# Mutating a helical minibinder against an Aeromonas DUF5675 family protein

The surface covered by the binder had two neighboring parts: a stretch of β-strands, and a loop bearing two tryptophans. It belonged to a DUF5675 family protein from Aeromonas, possibly a single domain of the full protein, and the binder was a 64-residue minibinder with two helices. All structures and binding effects described here were computed, not measured, and may be mistaken.

Target sequence: MHFELKTHNIDGVGNFGSLFLDGELIARTCEREWLNNHPKKSCIPEGTYAMIPYESPSMGLCYALVNPELGVTLESAPGKRAHIVLQAGNFPVDVEGSIALGTTWHASSWGVKESRRAIFKFNEEFGLHKGLEHTLTITRLL

Starting binder sequence: RRRRLLEQFRELIRAFRSGNGDFDLDSDSDSDSSSSSSSGRTAFFRLAFALLDEIFLYWDEDAQ

Predicted starting complex, target first:
Amino acid sequence: MHFELKTHNIDGVGNFGSLFLDGELIARTCEREWLNNHPKKSCIPEGTYAMIPYESPSMGLCYALVNPELGVTLESAPGKRAHIVLQAGNFPVDVEGSIALGTTWHASSWGVKESRRAIFKFNEEFGLHKGLEHTLTITRLL
Amino acid sequence: RRRRLLEQFRELIRAFRSGNGDFDLDSDSDSDSSSSSSSGRTAFFRLAFALLDEIFLYWDEDAQ
């Protein structure tokens, strides 16, 4: 499947978006602000990524995002971003460049809610444990 | 239409950065904000995120 993530960056705060499949809203997202792809401090660049099943040492089985031409690799390499995944988290500080999914927006902060539920639903619906692979295109509004 | 939504959102962000975000736009949302920072904060985020949802919904308006 091919997912589209449409985001808007708020300098000093974070990068917030909506995840779509065929025009259907799947989840809301929360990322670190755009800081020139700086490891652990920035969201990842706009572009198209492979979304692949990955055994994270810290989180177990999850979806990782990979595009080496954009500096995002599955495993650590000099000067590259690694272990960028779809994960649980409510606020930009909860992720180090990965993408947090939520079911709804937070009521009183720049963030999302029910992130564990959103991730569980996404991973189950789109076949993480079946080894299904997808693509994700990230676009950032100015 | 989308350009207008983006301008509205950017104005909201400007207000947030200059103050506590106690900005009350004319919308159909239930904006029952009080003078407390907690209540005004909730009203602000409800409006800000509603604008974001609309912007993302109409993202492909010109996709013909």

The binder's first helix began beside target H8, I10, D11 and L142. Its second ran from the loop holding target W105 and W110 to the strands around target K6, F16 and R28. Each design below mutated the parent sequence, meaning the best binder up to that point. Mutations always refer to the binder.

## L6->Q, F9->L, F16->Y

With L6->Q, F9->L and F16->Y, predicted affinity was higher. In the first helix, binder L6 had only grazed target L142, whereas Q6 hydrogen-bonded to target H8 and lay against both H8 and L141. Glutamine offers a polar tip on a partly nonpolar stem, which plausibly suited a histidine next to a leucine.

The smaller binder L9 kept contact with target H8 but gave up I10, and binder Y16 lost a faint touch on target W110. Target L141 also gained binder R2 as a neighbor and lost binder F56, while binder D60 no longer sat near the like-charged target E4. No mutation could be credited alone, and all three entered the parent sequence.

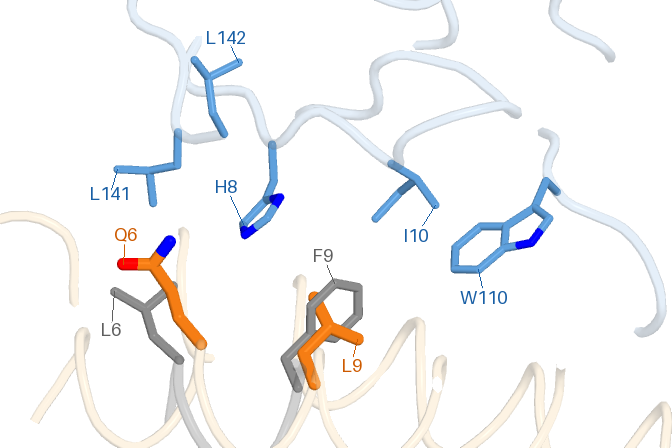
L6->Q and F9->L near target H8, I10, W110, L141 and L142, with old side chains in gray, new ones in orange and target residues in blue. In every panel, a dashed line is a polar contact in that particular model; only those that persist from model to model count as bonds in the text.

## D53->N, F56->Y, W59->H

The design carrying D53->N, F56->Y and W59->H was predicted to bind far worse and could not be placed reliably on the target. In the parent sequence, binder D53 formed a salt bridge with target R28 and a hydrogen bond to W105. Binder F56, also in the second helix, nestled among target K6, T7, H8, F16, G17, S18 and F20, and binder W59, in the loop beyond, covered target K6, T139 and L141. Losing a charge, adding a hydroxyl in close quarters and shrinking a ring could each have contributed. The design was discarded.

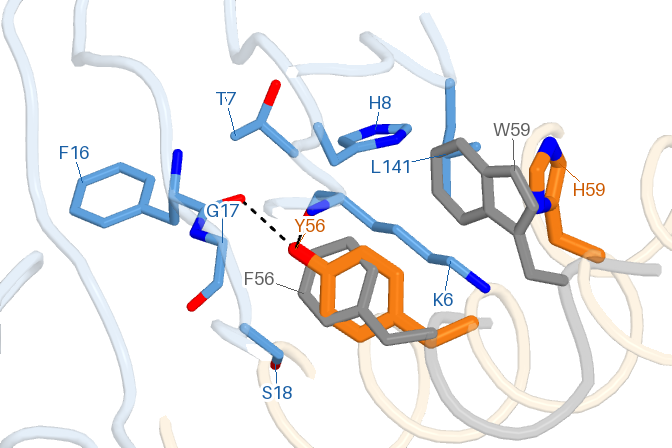
F56->Y and W59->H with target K6, T7, H8, F16, G17, S18 and L141.

## S36->N, L47->K, L57->I

S36->N, L47->K and L57->I left predicted affinity about the same. These second-helix positions made no lasting contact with the target before or after, which may explain why even a new charge was tolerated. The parent sequence stayed.

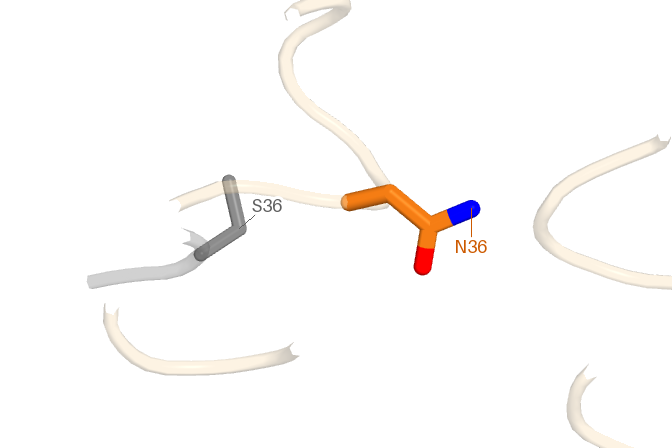
S36->N, with the old binder overlaid on the new pose and no target residue near enough to draw.

## Q8->E, S18->A, D32->E

Predicted affinity was essentially unchanged by Q8->E, S18->A and D32->E. The first two lay in the first helix and the third in the second, and none engaged the target in either form. They were not kept.

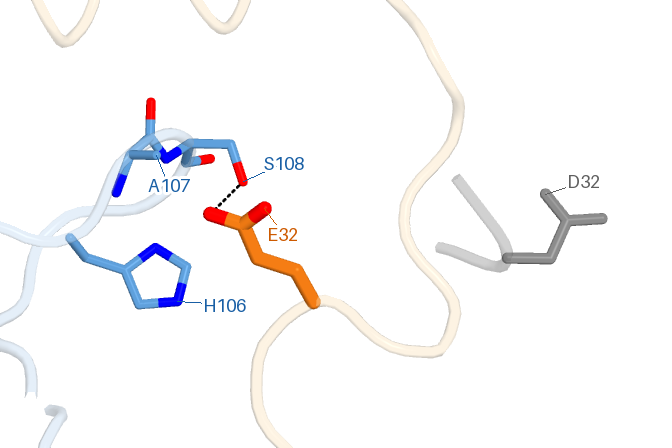
D32->E with target H106, A107 and S108, the old binder overlaid on the new pose.

## R10->A, F44->I, F49->I

Together, R10->A, F44->I and F49->I were predicted to impair binding, and the complex became uncertain. Binder R10 had hydrogen-bonded to the backbone of target L142, which an alanine side chain cannot do. In the second helix, binder F44 had rested against target W110, and F49 against W105 and W110. Isoleucine is hydrophobic too, but its short, branched shape may have been a poor substitute for a flat ring beside tryptophan. The parent sequence was retained.

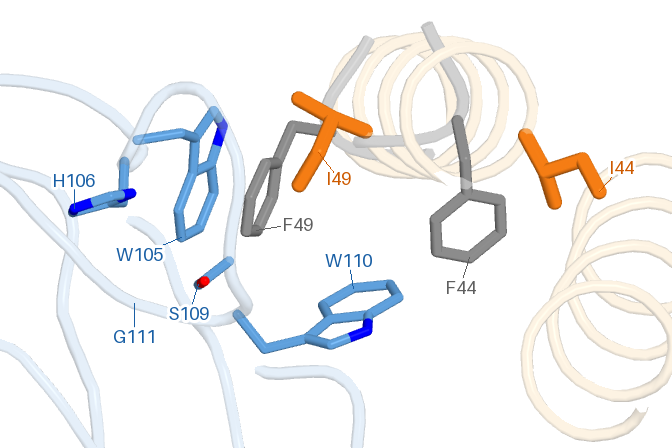
F49->I and F44->I beside target W105, H106, S109, W110 and G111.

## G21->A, T42->I, L47->A

A design with G21->A, T42->I and L47->A was predicted to bind about as well as the parent sequence. Binder position 42, in the second helix, only brushed target A107 and S108 as either threonine or isoleucine. Loop position 21 and helix position 47 stayed out of the interface. Nothing was carried forward.

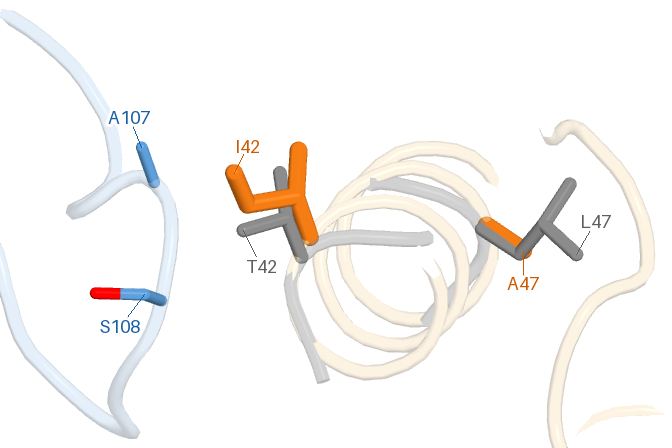
T42->I and L47->A with target A107 and S108.

## E7->R, T42->I, Y58->H

The combination of E7->R, T42->I and Y58->H was predicted to improve binding. The contacts did not explain why: binder positions 7 and 58, one in each helix, had no regular target partner, and I42 again just skimmed target A107 and S108. T42->I had also appeared in the preceding design without a net benefit. All three mutations joined the parent sequence.

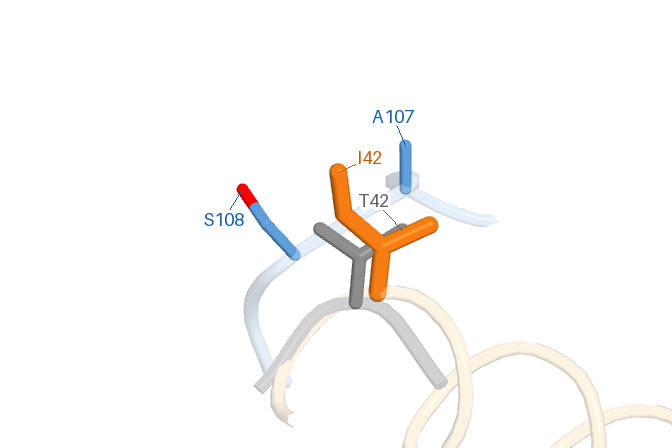
T42->I beside target A107 and S108.

## L9->V, F49->D, D53->N

Predicted affinity was far lower after L9->V, F49->D and D53->N, with no dependable model of the complex. Valine shortened the binder side chain that had met target H8. Aspartate put a charge where a ring had lain against target W105 and W110, probably a costly place to shed water. Asparagine again removed the charge paired with target R28. The design was rejected.

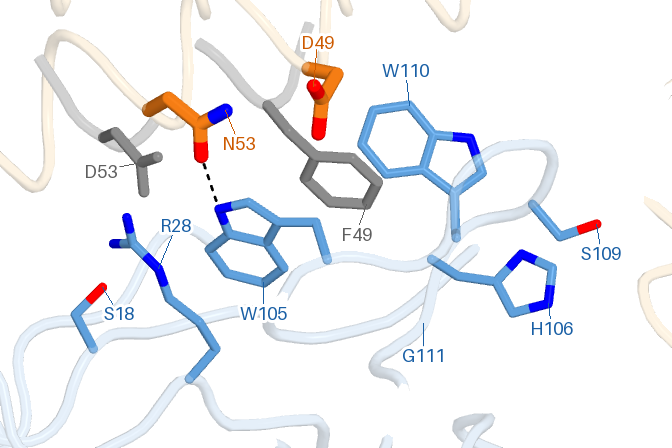
F49->D and D53->N with target S18, R28, W105, H106, S109, W110 and G111.

## S35->A, S39->A, E61->D

S35->A, S39->A and E61->D made little difference to predicted affinity. Alanine generally favors a helix more than serine does, but neither these second-helix positions nor binder loop position 61 held any contact with the target. The parent sequence stood.

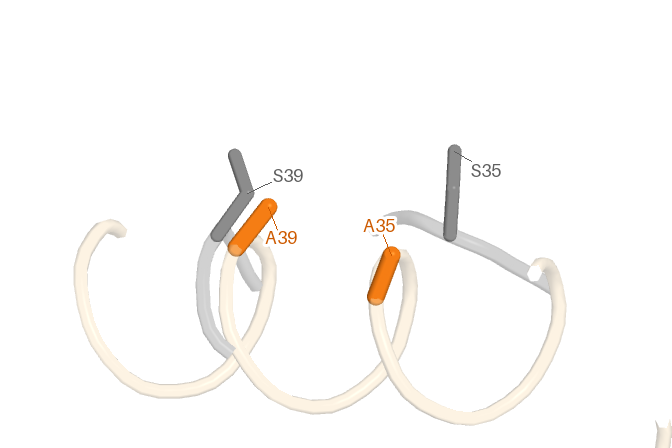
S35->A and S39->A, with no target residue close enough to show.

## R10->K, R41->K, F45->S

With R10->K, R41->K and F45->S, the binder was predicted to bind worse. Binder K10 preserved the hydrogen bond to the backbone of target L142, but K41 lost both the backbone hydrogen bond and the packing that arginine had made with target S108. Binder S45 still met target S109 and W110, though no longer S108, and offered much less surface than phenylalanine.

Binder F44 also parted from target W110, and binder F56 from target W105, which it had been touching in the parent sequence. New contacts from binder Q6, R17 and R46, to target L142, D11 and A107 respectively, apparently did not make up for a looser hold on the tryptophan loop. The mutations were dropped.

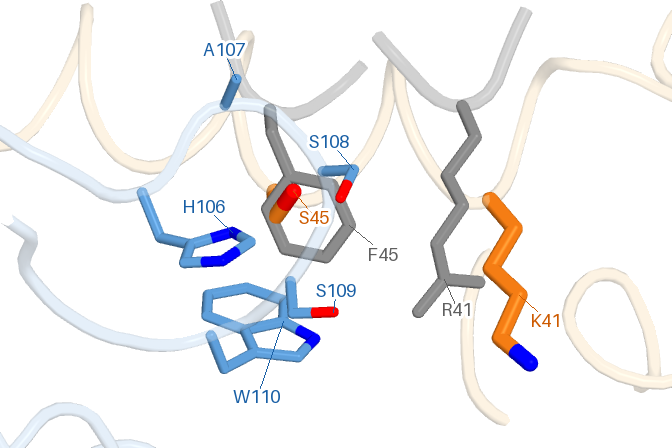
F45->S and R41->K along target H106, A107, S108, S109 and W110.

## L25->V, D32->I, E54->Q

For L25->V, D32->I and E54->Q, predicted affinity was higher. Neither binder loop position 25 nor second-helix positions 32 and 54 had a persistent target contact, before or after. Two negative charges were removed, but the interface offered no direct explanation. This design became the parent sequence.

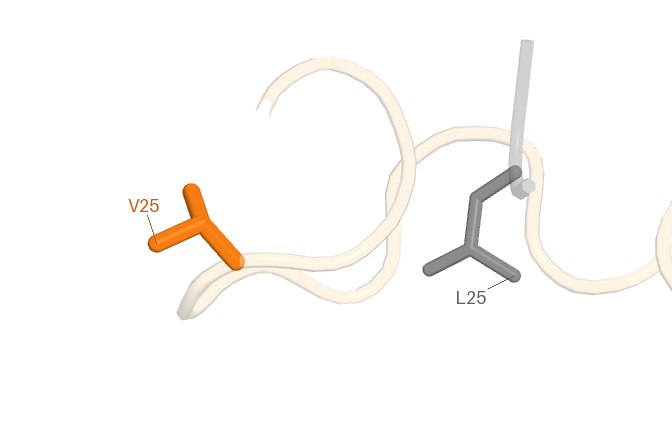
L25->V, with the old binder superimposed on the new pose and no target residue within drawing range.

## Q6->L, F49->N, F56->W

Q6->L, F49->N and F56->W were predicted to impair binding severely, leaving its geometry in doubt. Leucine could not supply the hydrogen bond from binder Q6 to target H8, although the starting binder had been modelled in place with leucine there. The larger cost may therefore have come from polar asparagine facing target W105 and W110, or from bulky tryptophan crowding the site around target G17 and S18. None was adopted.

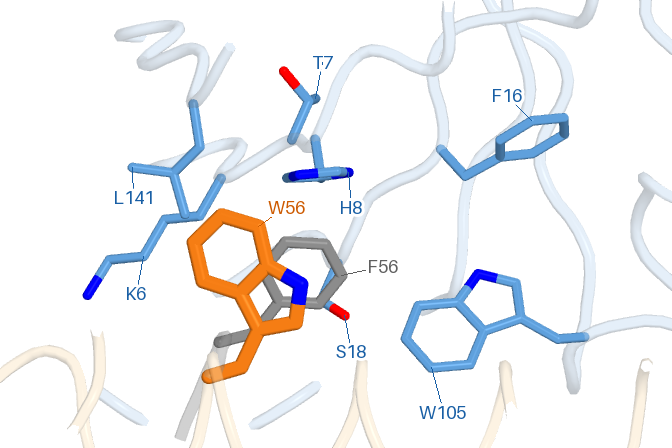
F56->W among target K6, T7, H8, F16, S18, W105 and L141.

## R2->M, F49->W, F56->L

The design with R2->M, F49->W and F56->L was predicted to bind worse. Binder M2 lay against target L141 as arginine had. Binder W49 kept target W105 and W110, reached F16 and hydrogen-bonded to the backbone of H106. Binder L56, however, kept target K6, T7, G17 and S18 while losing H8, F16, F20 and W105.

Elsewhere, binder L52, I55 and W59 picked up target W105, H8 and R140 respectively, and binder L9 left target H8. A plausible reading was that leucine underfilled a site lined with rings, outweighing the gains. The parent sequence was unchanged.

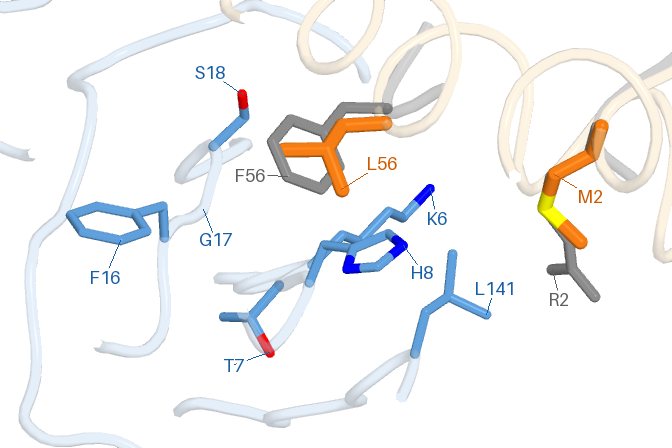
F56->L and R2->M with target K6, T7, H8, F16, G17, S18 and L141.

## L9->D, A48->Q, F56->L

Predicted affinity was much lower with L9->D, A48->Q and F56->L, and no trustworthy placement emerged. The preceding design had still docked with leucine at binder position 56, suggesting that the other mutations added to the damage. Aspartate replaced a nonpolar contact with target H8, and glutamine needed more room where binder A48 had just reached target W110. The design was set aside.

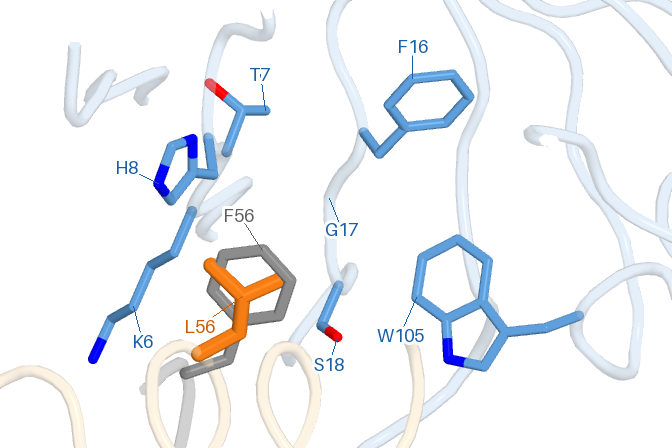
F56->L with target K6, T7, H8, F16, G17, S18 and W105.

## D53->L, F56->S, W59->D

After D53->L, F56->S and W59->D, the binder was predicted to bind far worse and had no well-defined position on the target. Leucine could neither pair with target R28 nor hydrogen-bond to target W105. Serine and aspartate replaced the large rings that had covered the strands from target K6 to L141, presumably leaving that surface bare. These mutations were discarded.

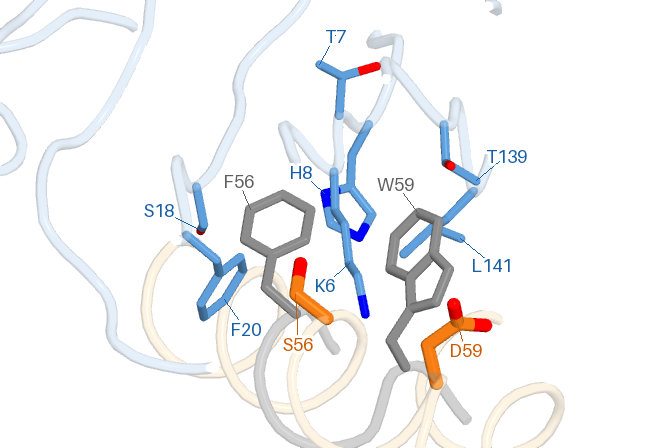
F56->S and W59->D with target K6, T7, H8, S18, F20, T139 and L141.

## R1->G, D26->N, S35->A

R1->G, D26->N and S35->A were predicted to improve binding greatly. The contacts gave no reason, since the binder's first residue, loop position 26 and helix position 35 all remained clear of the target. S35->A had earlier been part of a design with no net effect. An influence on the binder's own fold or charge distribution was possible but unproven. All three passed into the parent sequence.

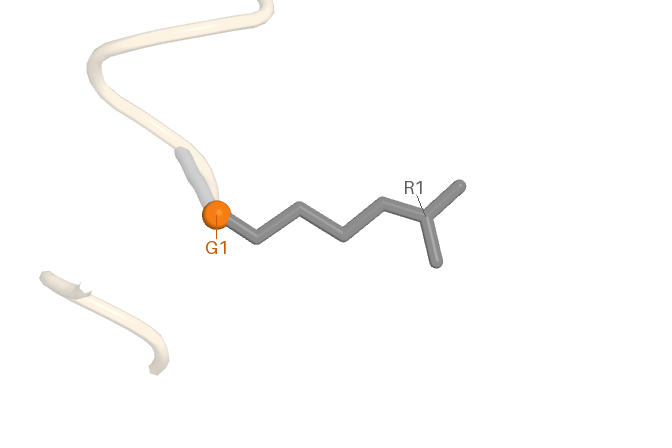
R1->G, with no target residue near enough to appear.

## R10->A, R17->Q, L52->F

With R10->A, R17->Q and L52->F, predicted affinity was lower. Binder A10 and Q17 lost the arginines' hydrogen bonds to the backbone of target L142 and D11, respectively. Binder F52 extended its reach from target H8 to I10, F16, W105 and W110, while binder Q6 lost its hydrogen bond and packing with target H8. The added hydrophobic contact seemed not to repay the lost polar links of the first helix, and the parent sequence was kept.

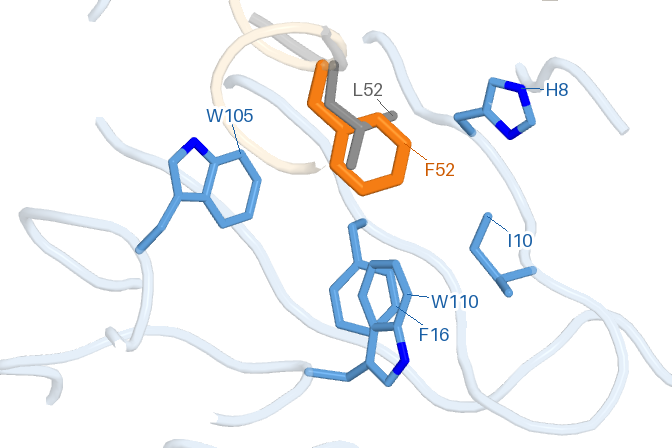
L52->F among target H8, I10, F16, W105 and W110.

## D30->S, I42->R, A50->S

The design bearing D30->S, I42->R and A50->S was predicted to bind much like the parent sequence. Within the second helix, binder R42 made the same glancing contact with target A107 and S108 as isoleucine, and positions 30 and 50 had no target partner. It was not adopted.

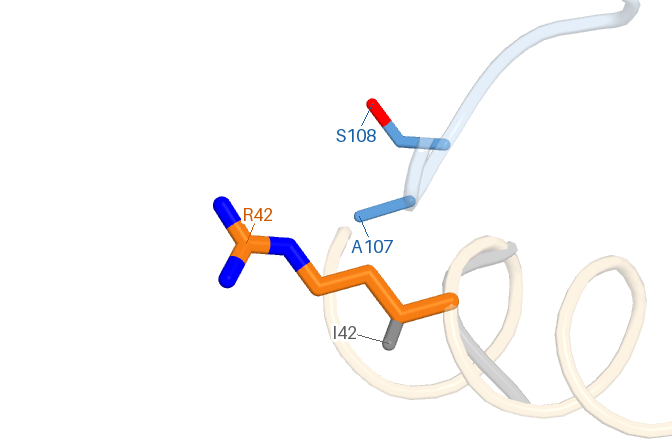
I42->R beside target A107 and S108.

## The resulting binder

The best design was the one that added R1->G, D26->N and S35->A to the earlier L6->Q, F9->L, F16->Y, E7->R, T42->I, Y58->H, L25->V, D32->I and E54->Q. It was predicted to bind far better than the starting binder, with a confidently modelled interface.

Final binder sequence: GRRRLQRQLRELIRAYRSGNGDFDVNSDSDSISSASSSSGRIAFFRLAFALLDQIFLHWDEDAQ

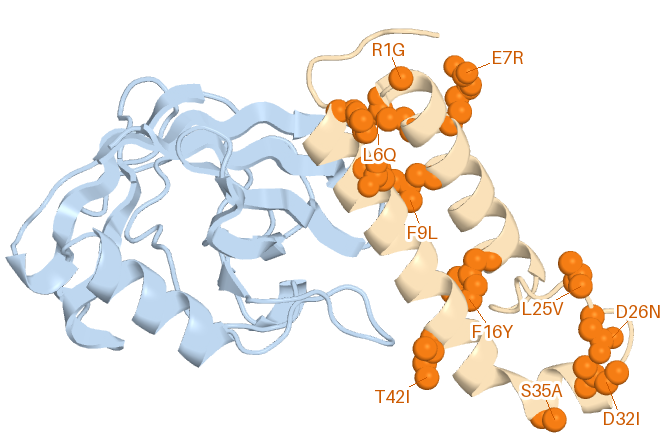
The final complex, with the target in pale blue, the binder in pale orange and side chains that differ from the start as orange spheres.

## What the predictions favored

The predictions favored keeping the binder's aromatic face: F44, F45 and F49 against the target's tryptophan loop, and F56 and W59 over its strands. Every design that changed one of these fared worse, including those with larger rings, although the mutations always came in groups.

Around that face, they favored an acidic binder D53 for target R28 and W105, a Q6 able to hydrogen-bond to target H8, and long hydrogen-bond donors at R10 and R17 for the backbone of target L142 and D11. Nonpolar binder L9 and L52 lay against target H8, and I13 against target I10 and W110, while binder R2 and R41 leaned on target L141 and S108.

The changes to avoid, on these predictions, were small or polar replacements for the rings, loss of the charge at binder position 53, and trading hydrogen bonds for bulk. Positions outside the interface accepted varied side chains, and several gains in predicted affinity arose there without any new contact to explain them.